Researcher: The target is a thermonuclease from Bacteroidota, with this sequence: MIYKTFLIFLFPIIIFSQSKSYKVIGVKDGDTVEILMDGKPQVVRLSHIDCPEKKQPFGNNAKQFVSDVCFGRKVKLSTGWKKDRNKRLLAEIILSNGKNLNKELVKNGLAWHFKRYSKDNSYDDLEKQAKKLELGLWKDKNPVAPWEWRKSRKKTSHRSVSTSNK

The starting binder is a nanobody, numbered sequentially along its chain: EVQLVESGGGLVQPGRSLTLSCAASGFSVRFNPMGWYRQAPGKQRELVAAITYAGTGYADSVKGRFTISRDNAKNSIYLQMNSLRPEDTALYYCARIESFSGPSSAGYWGQGTQVTVSS

Structure prediction before any mutation:
Amino acid sequence: MIYKTFLIFLFPIIIFSQSKSYKVIGVKDGDTVEILMDGKPQVVRLSHIDCPEKKQPFGNNAKQFVSDVCFGRKVKLSTGWKKDRNKRLLAEIILSNGKNLNKELVKNGLAWHFKRYSKDNSYDDLEKQAKKLELGLWKDKNPVAPWEWRKSRKKTSHRSVSTSNK
Amino acid sequence: EVQLVESGGGLVQPGRSLTLSCAASGFSVRFNPMGWYRQAPGKQRELVAAITYAGTGYADSVKGRFTISRDNAKNSIYLQMNSLRPEDTALYYCARIESFSGPSSAGYWGQGTQVTVSS
Repeated sequence: MIYKTFLIFLFPIIIFSQSKSYKVIGVKDGDTVEILMDGKPQVVRLSHIDCPEKKQPFGNNAKQFVSDVCFGRKVKLSTGWKKDRNKRLLAEIILSNGKNLNKELVKNGLAWHFKRYSKDNSYDDLEKQAKKLELGLWKDKNPVAPWEWRKSRKKTSHRSVSTSNK
Repeated sequence: EVQLVESGGGLVQPGRSLTLSCAASGFSVRFNPMGWYRQAPGKQRELVAAITYAGTGYADSVKGRFTISRDNAKNSIYLQMNSLRPEDTALYYCARIESFSGPSSAGYWGQGTQVTVSS
């Protein structure tokens, strides 16, 4: 009497969270984009970094770089999906070539490491090297940080209603 | 497949000039930080010039003498080396810059082109 024992291998389905990708449908500035998420526009604020403001030196360069590398393309989000009080997703963006957009901006001298909101040393190291080589915004020996630029613009434009909040 | 082909090296006298070329394939030089590195005998490979979307940068040892440039249509980068000195003698590499931090970690290297500056 021969019993056939069927060993059912219960492989745990390791759901590799196949990171869902999202089309970039807008670029507001170097550190702020819109993606199509579940059929709706969702604003993403690039975490860890602060790009020059639109009117600030290199602000348009940062915006154009982001537009050139990701507008109309699918991207992934690599960090937790916290929202700020303005309903923007705080994230790192992963390009289709596997590069981290937030880090590429710092490497290119197009963004600051935003140390007030980020203690990630990899961004600090990238910023230091961009400074050492005087890349992009670091050609100015005394560049104005975007958070200082925003403060000076608010004081100067007290009578003006032109406000650009991040 | 990513490929980088350096050319233009040679033996030159001090004070003379050379232009190095690097033809890239498998990626765009426009959207990727690119660099020229050099390695002298017994020394570590060092980054001497970089070109990014936002512009160019140089190590202090070559600033004012070397100029990096890019031709997007040819998918190529160049290094104009003026006022060459004996300490510029090295094997010169073109590379895509993958990280600035830590040891030089550009993901792809060419074979290099030898520059020898000797009287």

Modeller: All the structures and binding outcomes here are predictions from computed complexes, not measurements.

Researcher: The first step changes the binder's Arg30 to Glu in CDR1 and Tyr53 to His in CDR2. Does that improve binding?

Modeller: No, it makes predicted binding worse. Neither the starting design nor the variant has a reliable placement on the target, so contacts can't explain why. One replacement reverses a charge and the other swaps a large aromatic ring for a smaller, more polar one, and their effects can't be separated here. The starting design remains the baseline.

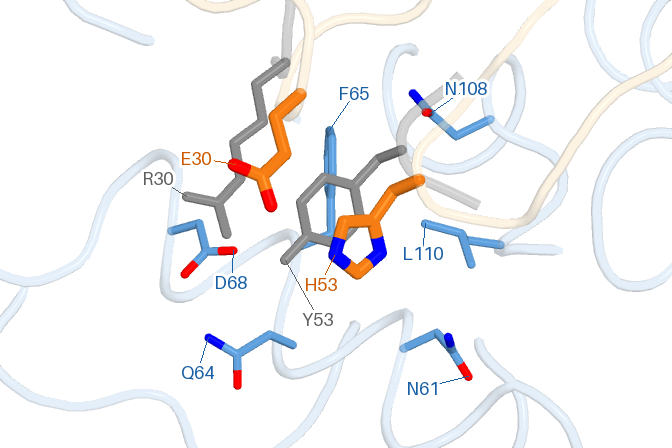
Tyr53 to His and Arg30 to Glu, with old side chains in gray, new ones in orange, and target residues including Gln64, Phe65, Asp68 and Asn108 in blue. Each close-up shows one of several predicted models, with close polar atoms joined by dashes; the text goes by what most predictions agree on, which may be fewer bonds.

Researcher: How would you classify the effect of Ala54 to Val, in CDR2: is binding increased, decreased or unchanged?

Modeller: Decreased, in the prediction. Valine adds branched bulk where alanine has only a methyl group. There may be little room for it, but the pose is uncertain both before and after, so that is only a guess. Ala54 stays.

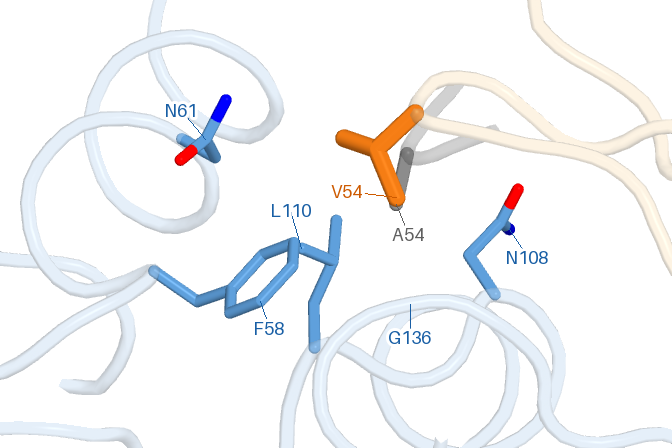
Ala54 to Val, with the target's Phe58, Asn61, Asn108, Leu110 and Gly136.

Researcher: After Tyr53 to His on its own, how well does the nanobody bind?

Modeller: Probably less well than before, going by the model. There is still no dependable pose to read contacts from, but histidine is unfavorable even without the charge reversal at position 30. That suggests tyrosine's larger ring or its hydroxyl is useful, and the baseline keeps it.

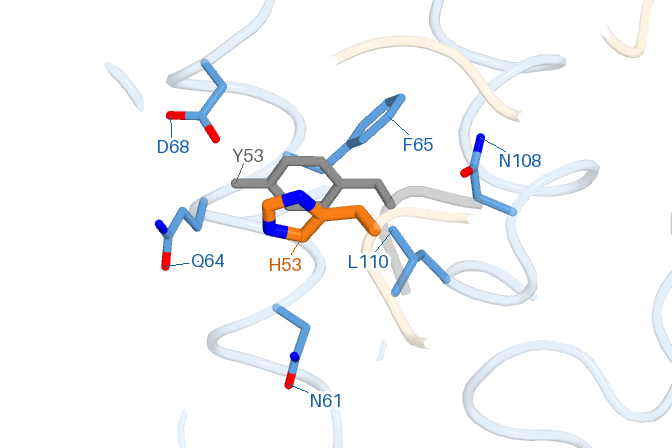
Tyr53 to His, with target residues including Gln64, Phe65, Asp68 and Leu110.

Researcher: If a variant were made with Thr56 to Met in CDR2 and Phe100 to Arg in CDR3, would it lose grip on the target?

Modeller: Yes, its grip is expected to loosen. A small polar side chain becomes long and hydrophobic, while an aromatic ring gives way to a flexible, positively charged group. With neither complex settled, I can't assign the loss to one or the other. Both are dropped.

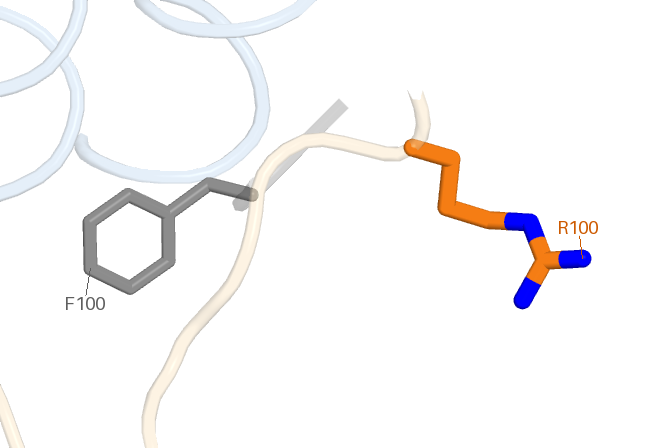
Phe100 to Arg, with the old binder laid onto the new pose and no target residue near enough to draw.

Researcher: Does Thr52 to Ile in CDR2, together with Glu98 to Ser in CDR3, improve binding?

Modeller: No, the pair is predicted to make it worse. Isoleucine replaces threonine's hydroxyl with a larger hydrocarbon branch, and serine removes a negative charge along with much of the side chain's reach. The binder's placement remains unresolved, so there is no structural explanation, and the baseline is unchanged.

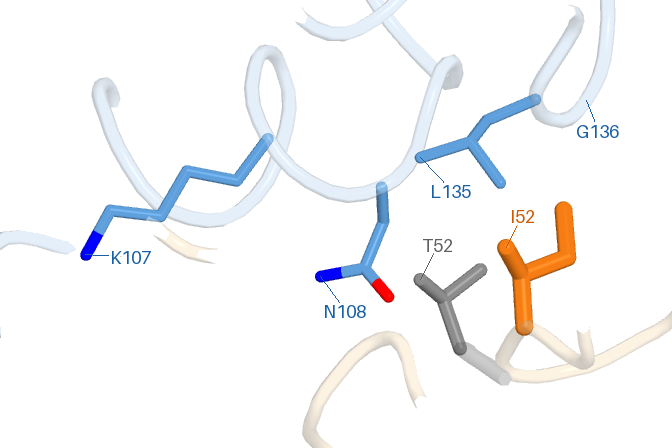
Thr52 to Ile, with the target's Lys107, Asn108, Leu135 and Gly136.

Researcher: Take Thr52 to Val, with Ser105 to Gly in CDR3. Is binding increased, decreased or unchanged?

Modeller: Predicted binding is increased, and the nanobody now takes up a well-defined pose. Its Val52 rests against the target's Asn108 and Leu135, while Gly105 makes no consistent contact. Valine has nearly threonine's shape, with a methyl in place of the hydroxyl, which plausibly suits a neighboring leucine. Glycine could also help by letting CDR3 bend differently, so neither gets sole credit. Both enter the baseline.

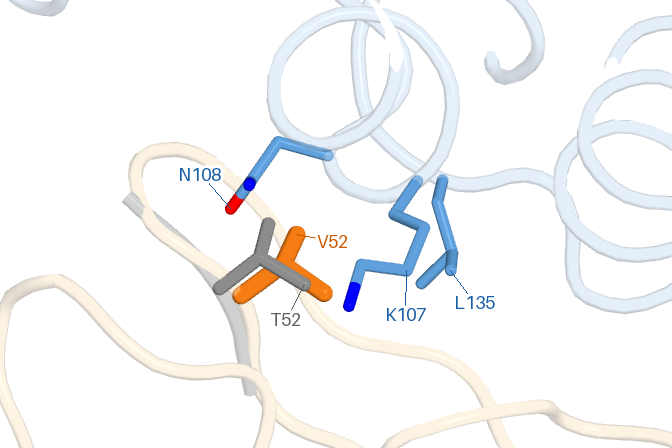
Thr52 to Val, with the target's Lys107, Asn108 and Leu135.

Researcher: After Ala54 to Asn on that baseline, how well does it bind?

Modeller: Much less well, according to the prediction. Ala54 only grazes the target's Phe58, Asn61 and Gly136, and with asparagine the defined pose is lost. Since hydrophobic valine and polar asparagine both fare badly, I infer that size is the problem at this position. Alanine is kept.

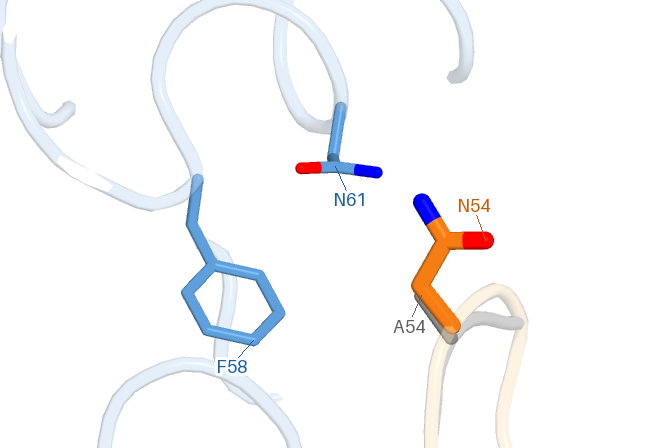
Ala54 to Asn, with the target's Phe58 and Asn61.

Researcher: Would the binder lose grip with Phe31 to Leu in CDR1 and Val52 to Glu?

Modeller: Yes, its modelled grip loosens sharply. In the baseline, Phe31 lies against the target's Asp68 and Val69, and Val52 against its Asn108 and Leu135. The variant can't be placed reliably at all. Burying a carboxylate beside a leucine is a likely cost, although the replacement at position 31 may contribute too. Neither is carried forward.

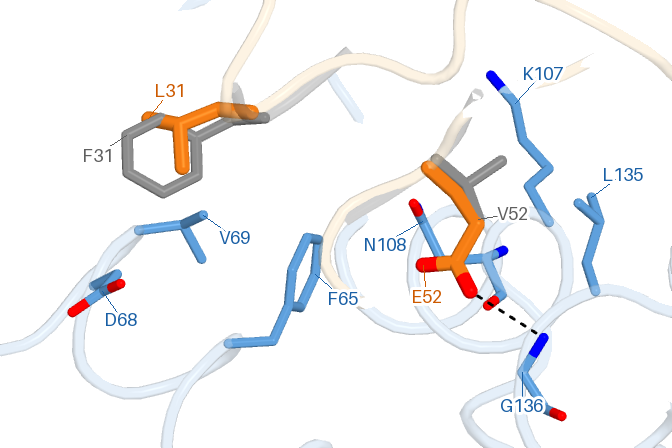
Val52 to Glu and Phe31 to Leu, with target residues including Asp68, Val69, Asn108 and Leu135.

Researcher: Does Ser99 to Asn, in CDR3, improve binding?

Modeller: Yes, the predicted gain is large. Neither serine nor asparagine keeps a steady contact with the target, so direct contacts don't explain it. Elsewhere, the binder's Tyr53 gains packing against the target's Leu110, and the binder's Glu98 loses a salt bridge to the target's Lys107. Asparagine may alter the loop's shape and thereby how the whole binder sits. Asn99 joins the baseline.

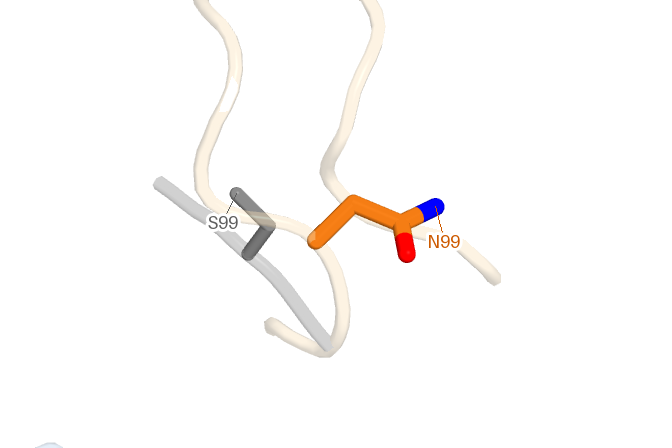
Ser99 to Asn, with no target residue close enough to be shown.

Researcher: How would you classify the effect on binding of Tyr53 to Phe combined with Phe100 to Met?

Modeller: Greatly decreased, as computed. Tyr53 packs against the target's Phe65 and Leu110 and hydrogen bonds to its Asp68. Phenylalanine keeps that packing and a backbone hydrogen bond to the target's Asn108, and also reaches its Gln64, but it has no hydroxyl for Asp68. At position 100, the ring lies against the target's Lys107 and Gln129, whereas methionine retains only Gln129.

The binder's Phe31 picks up contact with the target's Phe65, which evidently doesn't compensate. The missing hydrogen bond, the missing ring or both could be responsible, and the baseline stays as it is.

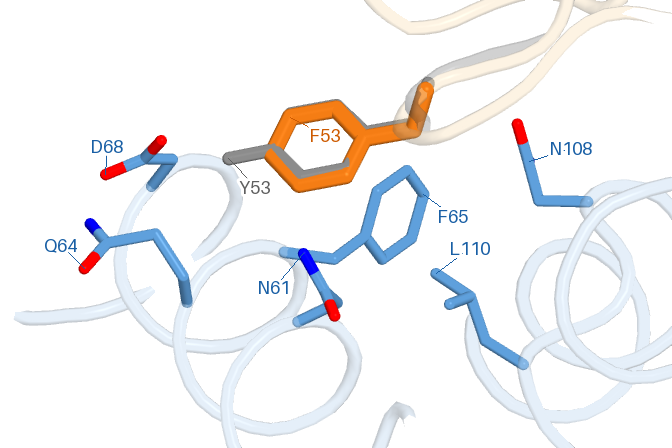
Tyr53 to Phe, with target residues including Gln64, Phe65, Asp68, Asn108 and Leu110.

Researcher: After Ile97 to Phe in CDR3, how well does the nanobody bind?

Modeller: Probably far less well than before, the model says. Isoleucine just brushes the target's Lys107, while phenylalanine packs against its Leu133. A new hydrophobic contact would ordinarily look helpful, so the contacts don't account for the loss. The bulkier ring may disturb the way CDR3 is supported. Ile97 stays.

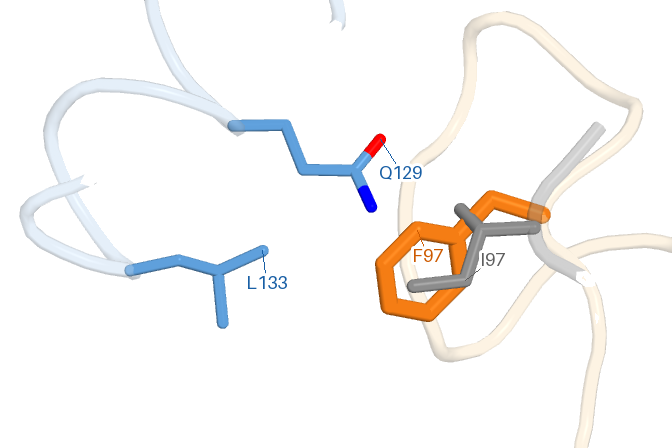
Ile97 to Phe, with the target's Gln129 and Leu133.

Researcher: If the Val52 to Gln variant were made, would it lose grip?

Modeller: Yes, a much looser grip is predicted. Valine's packing against the target's Asn108 and Leu135 gives way to an uncertain pose. Glutamine is uncharged and is the only replacement here, so it doesn't take a charge to upset this site. A compact, nonpolar side chain seems to fit best, which is also consistent with the threonine, isoleucine and glutamate designs, though those comparisons involve second replacements. Val52 is retained.

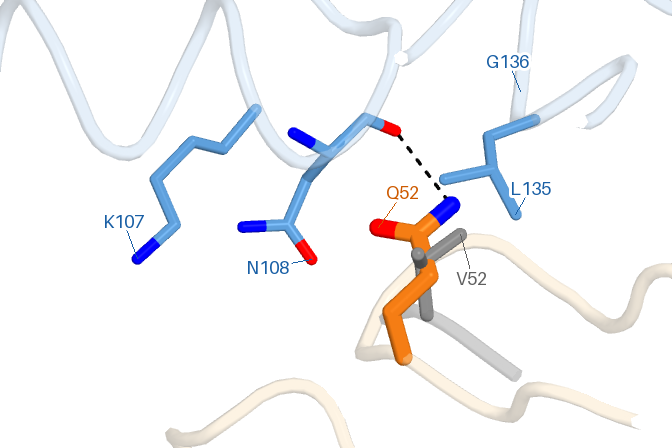
Val52 to Gln, with the target's Lys107, Asn108, Leu135 and Gly136.

Researcher: Does Phe100 to Glu improve binding?

Modeller: No, it makes predicted binding far worse. The ring's packing against the target's Lys107 and Gln129 disappears, and glutamate finds no lasting partner, not even that lysine. The binder's Asn99 gains contact with the target's Leu126 without making up for it. This patch appears to favor a broad nonpolar surface, which lysine and glutamine can meet with the hydrocarbon parts of their side chains. Phe100 stays.

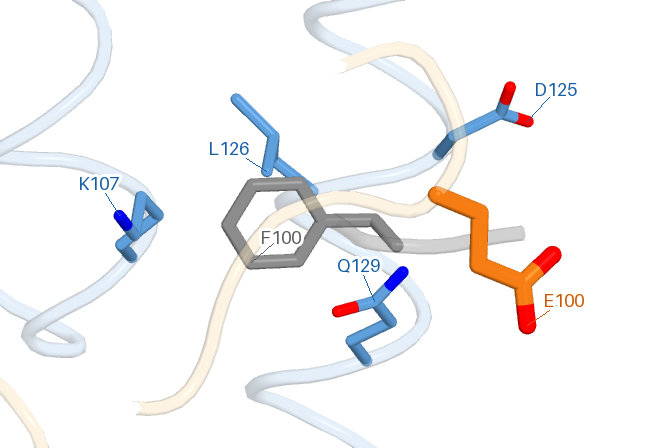
Phe100 to Glu, with the target's Lys107, Asp125, Leu126 and Gln129.

Researcher: With Glu98 to Ser by itself, is binding increased, decreased or unchanged?

Modeller: Decreased, in the model. In this baseline, Glu98 forms a salt bridge with the target's Lys99. Serine loses that and makes a backbone hydrogen bond to the target's Lys107 instead. The target's Gln129 also gains a backbone hydrogen bond with the binder's Phe100 and a hydrogen bond with the binder's Ser101. These apparently don't replace the value of a negative charge near the target's lysines, so Glu98 is kept.

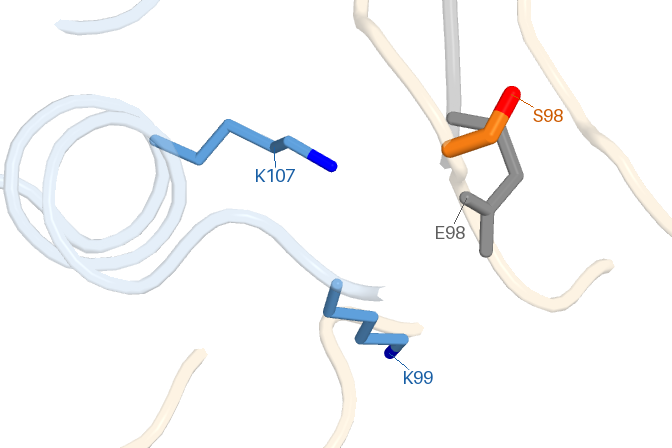
Glu98 to Ser, with the target's Lys99 and Lys107.

Researcher: After Phe31 to Thr, how well does it bind?

Modeller: Much better than before, by the prediction. Phenylalanine lies against the target's Asp68 and Val69, whereas threonine touches only Val69. Meanwhile, the binder's Tyr53 gains packing against the target's Gln64 and Asp68. My inference is that the smaller residue makes room for the tyrosine to settle against this helix, while still offering a methyl group to the valine. Thr31 goes into the baseline.

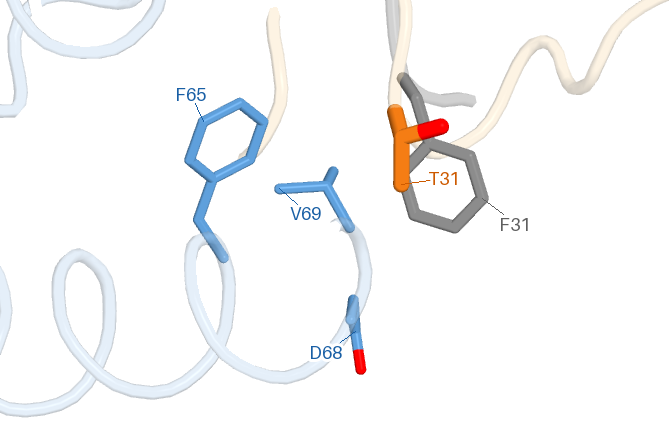
Phe31 to Thr, with the target's Phe65, Asp68 and Val69.

Researcher: Would a variant with Thr31 to Phe, plus Gly107 to Ala in the binder's CDR3, lose grip?

Modeller: Yes, its computed grip loosens. Phe31 again contacts the target's Asp68 as well as Val69, and the binder's Tyr53 loses its packing against Asp68. Position 107 has no stable target contact as either glycine or alanine. This fits the idea that the two aromatic rings compete for the same stretch of helix, although alanine may have an effect of its own. Neither replacement is kept.

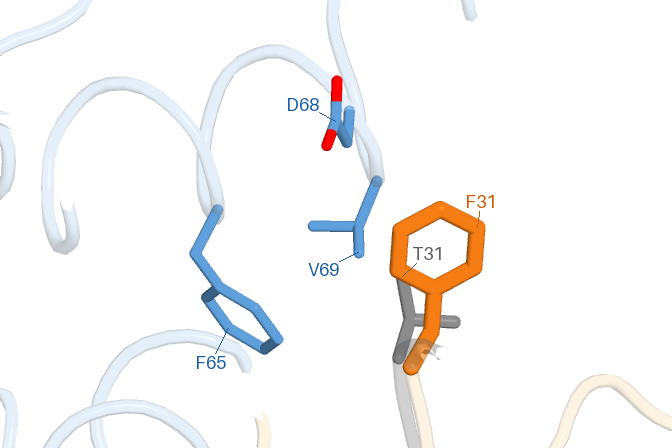
Thr31 to Phe, with the target's Phe65, Asp68 and Val69.

Researcher: Which design comes out best overall?

Modeller: The one carrying Phe31 to Thr, Thr52 to Val, Ser99 to Asn and Ser105 to Gly. It is predicted to bind far better than the starting design, and its interface is modelled with confidence.

Its sequence is: EVQLVESGGGLVQPGRSLTLSCAASGFSVRTNPMGWYRQAPGKQRELVAAIVYAGTGYADSVKGRFTISRDNAKNSIYLQMNSLRPEDTALYYCARIENFSGPSGAGYWGQGTQVTVSS

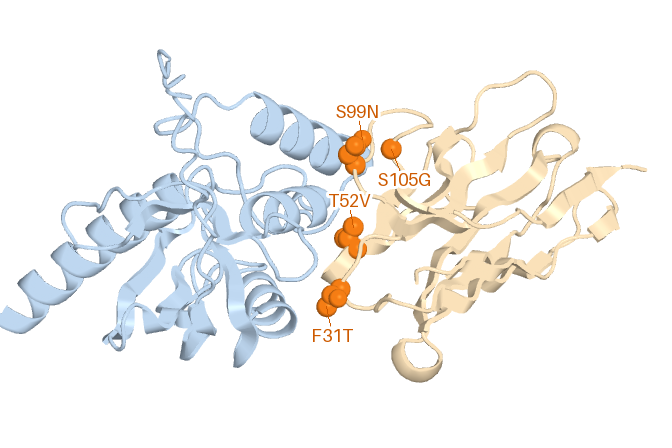
The whole final complex, with the target in pale blue, the binder in pale orange and the side chains that differ from the start as orange spheres.

Researcher: What does this target want from a binder?

Modeller: The predictions favor an interface built around two aromatic residues and a compact hydrophobic one. The binder's Tyr53 packs against the target's Gln64, Phe65, Asp68 and Leu110, with a hydrogen bond to Asp68 and a backbone hydrogen bond to Asn108. The binder's Phe100 lies against the target's Lys107, Gln129, Leu133 and Leu135, and Val52 fits against the target's Asn108 and Leu135.

Polar contacts surround these. The binder's Arg30 and framework Lys63 form salt bridges with the target's Asp68 and Glu134, respectively. Glutamate is favored over serine at binder position 98, although its contact in the final complex is a backbone hydrogen bond to the target's Lys107. Small side chains are preferred at positions 31 and 54, threonine and alanine respectively, and asparagine at 99 seems to help indirectly.

The predictions argue against long polar side chains at binder position 52, added bulk at 54, phenylalanine at 31 or 97, and giving up Tyr53 or Phe100. They favor keeping those central residues well seated, even at the price of a contact nearby.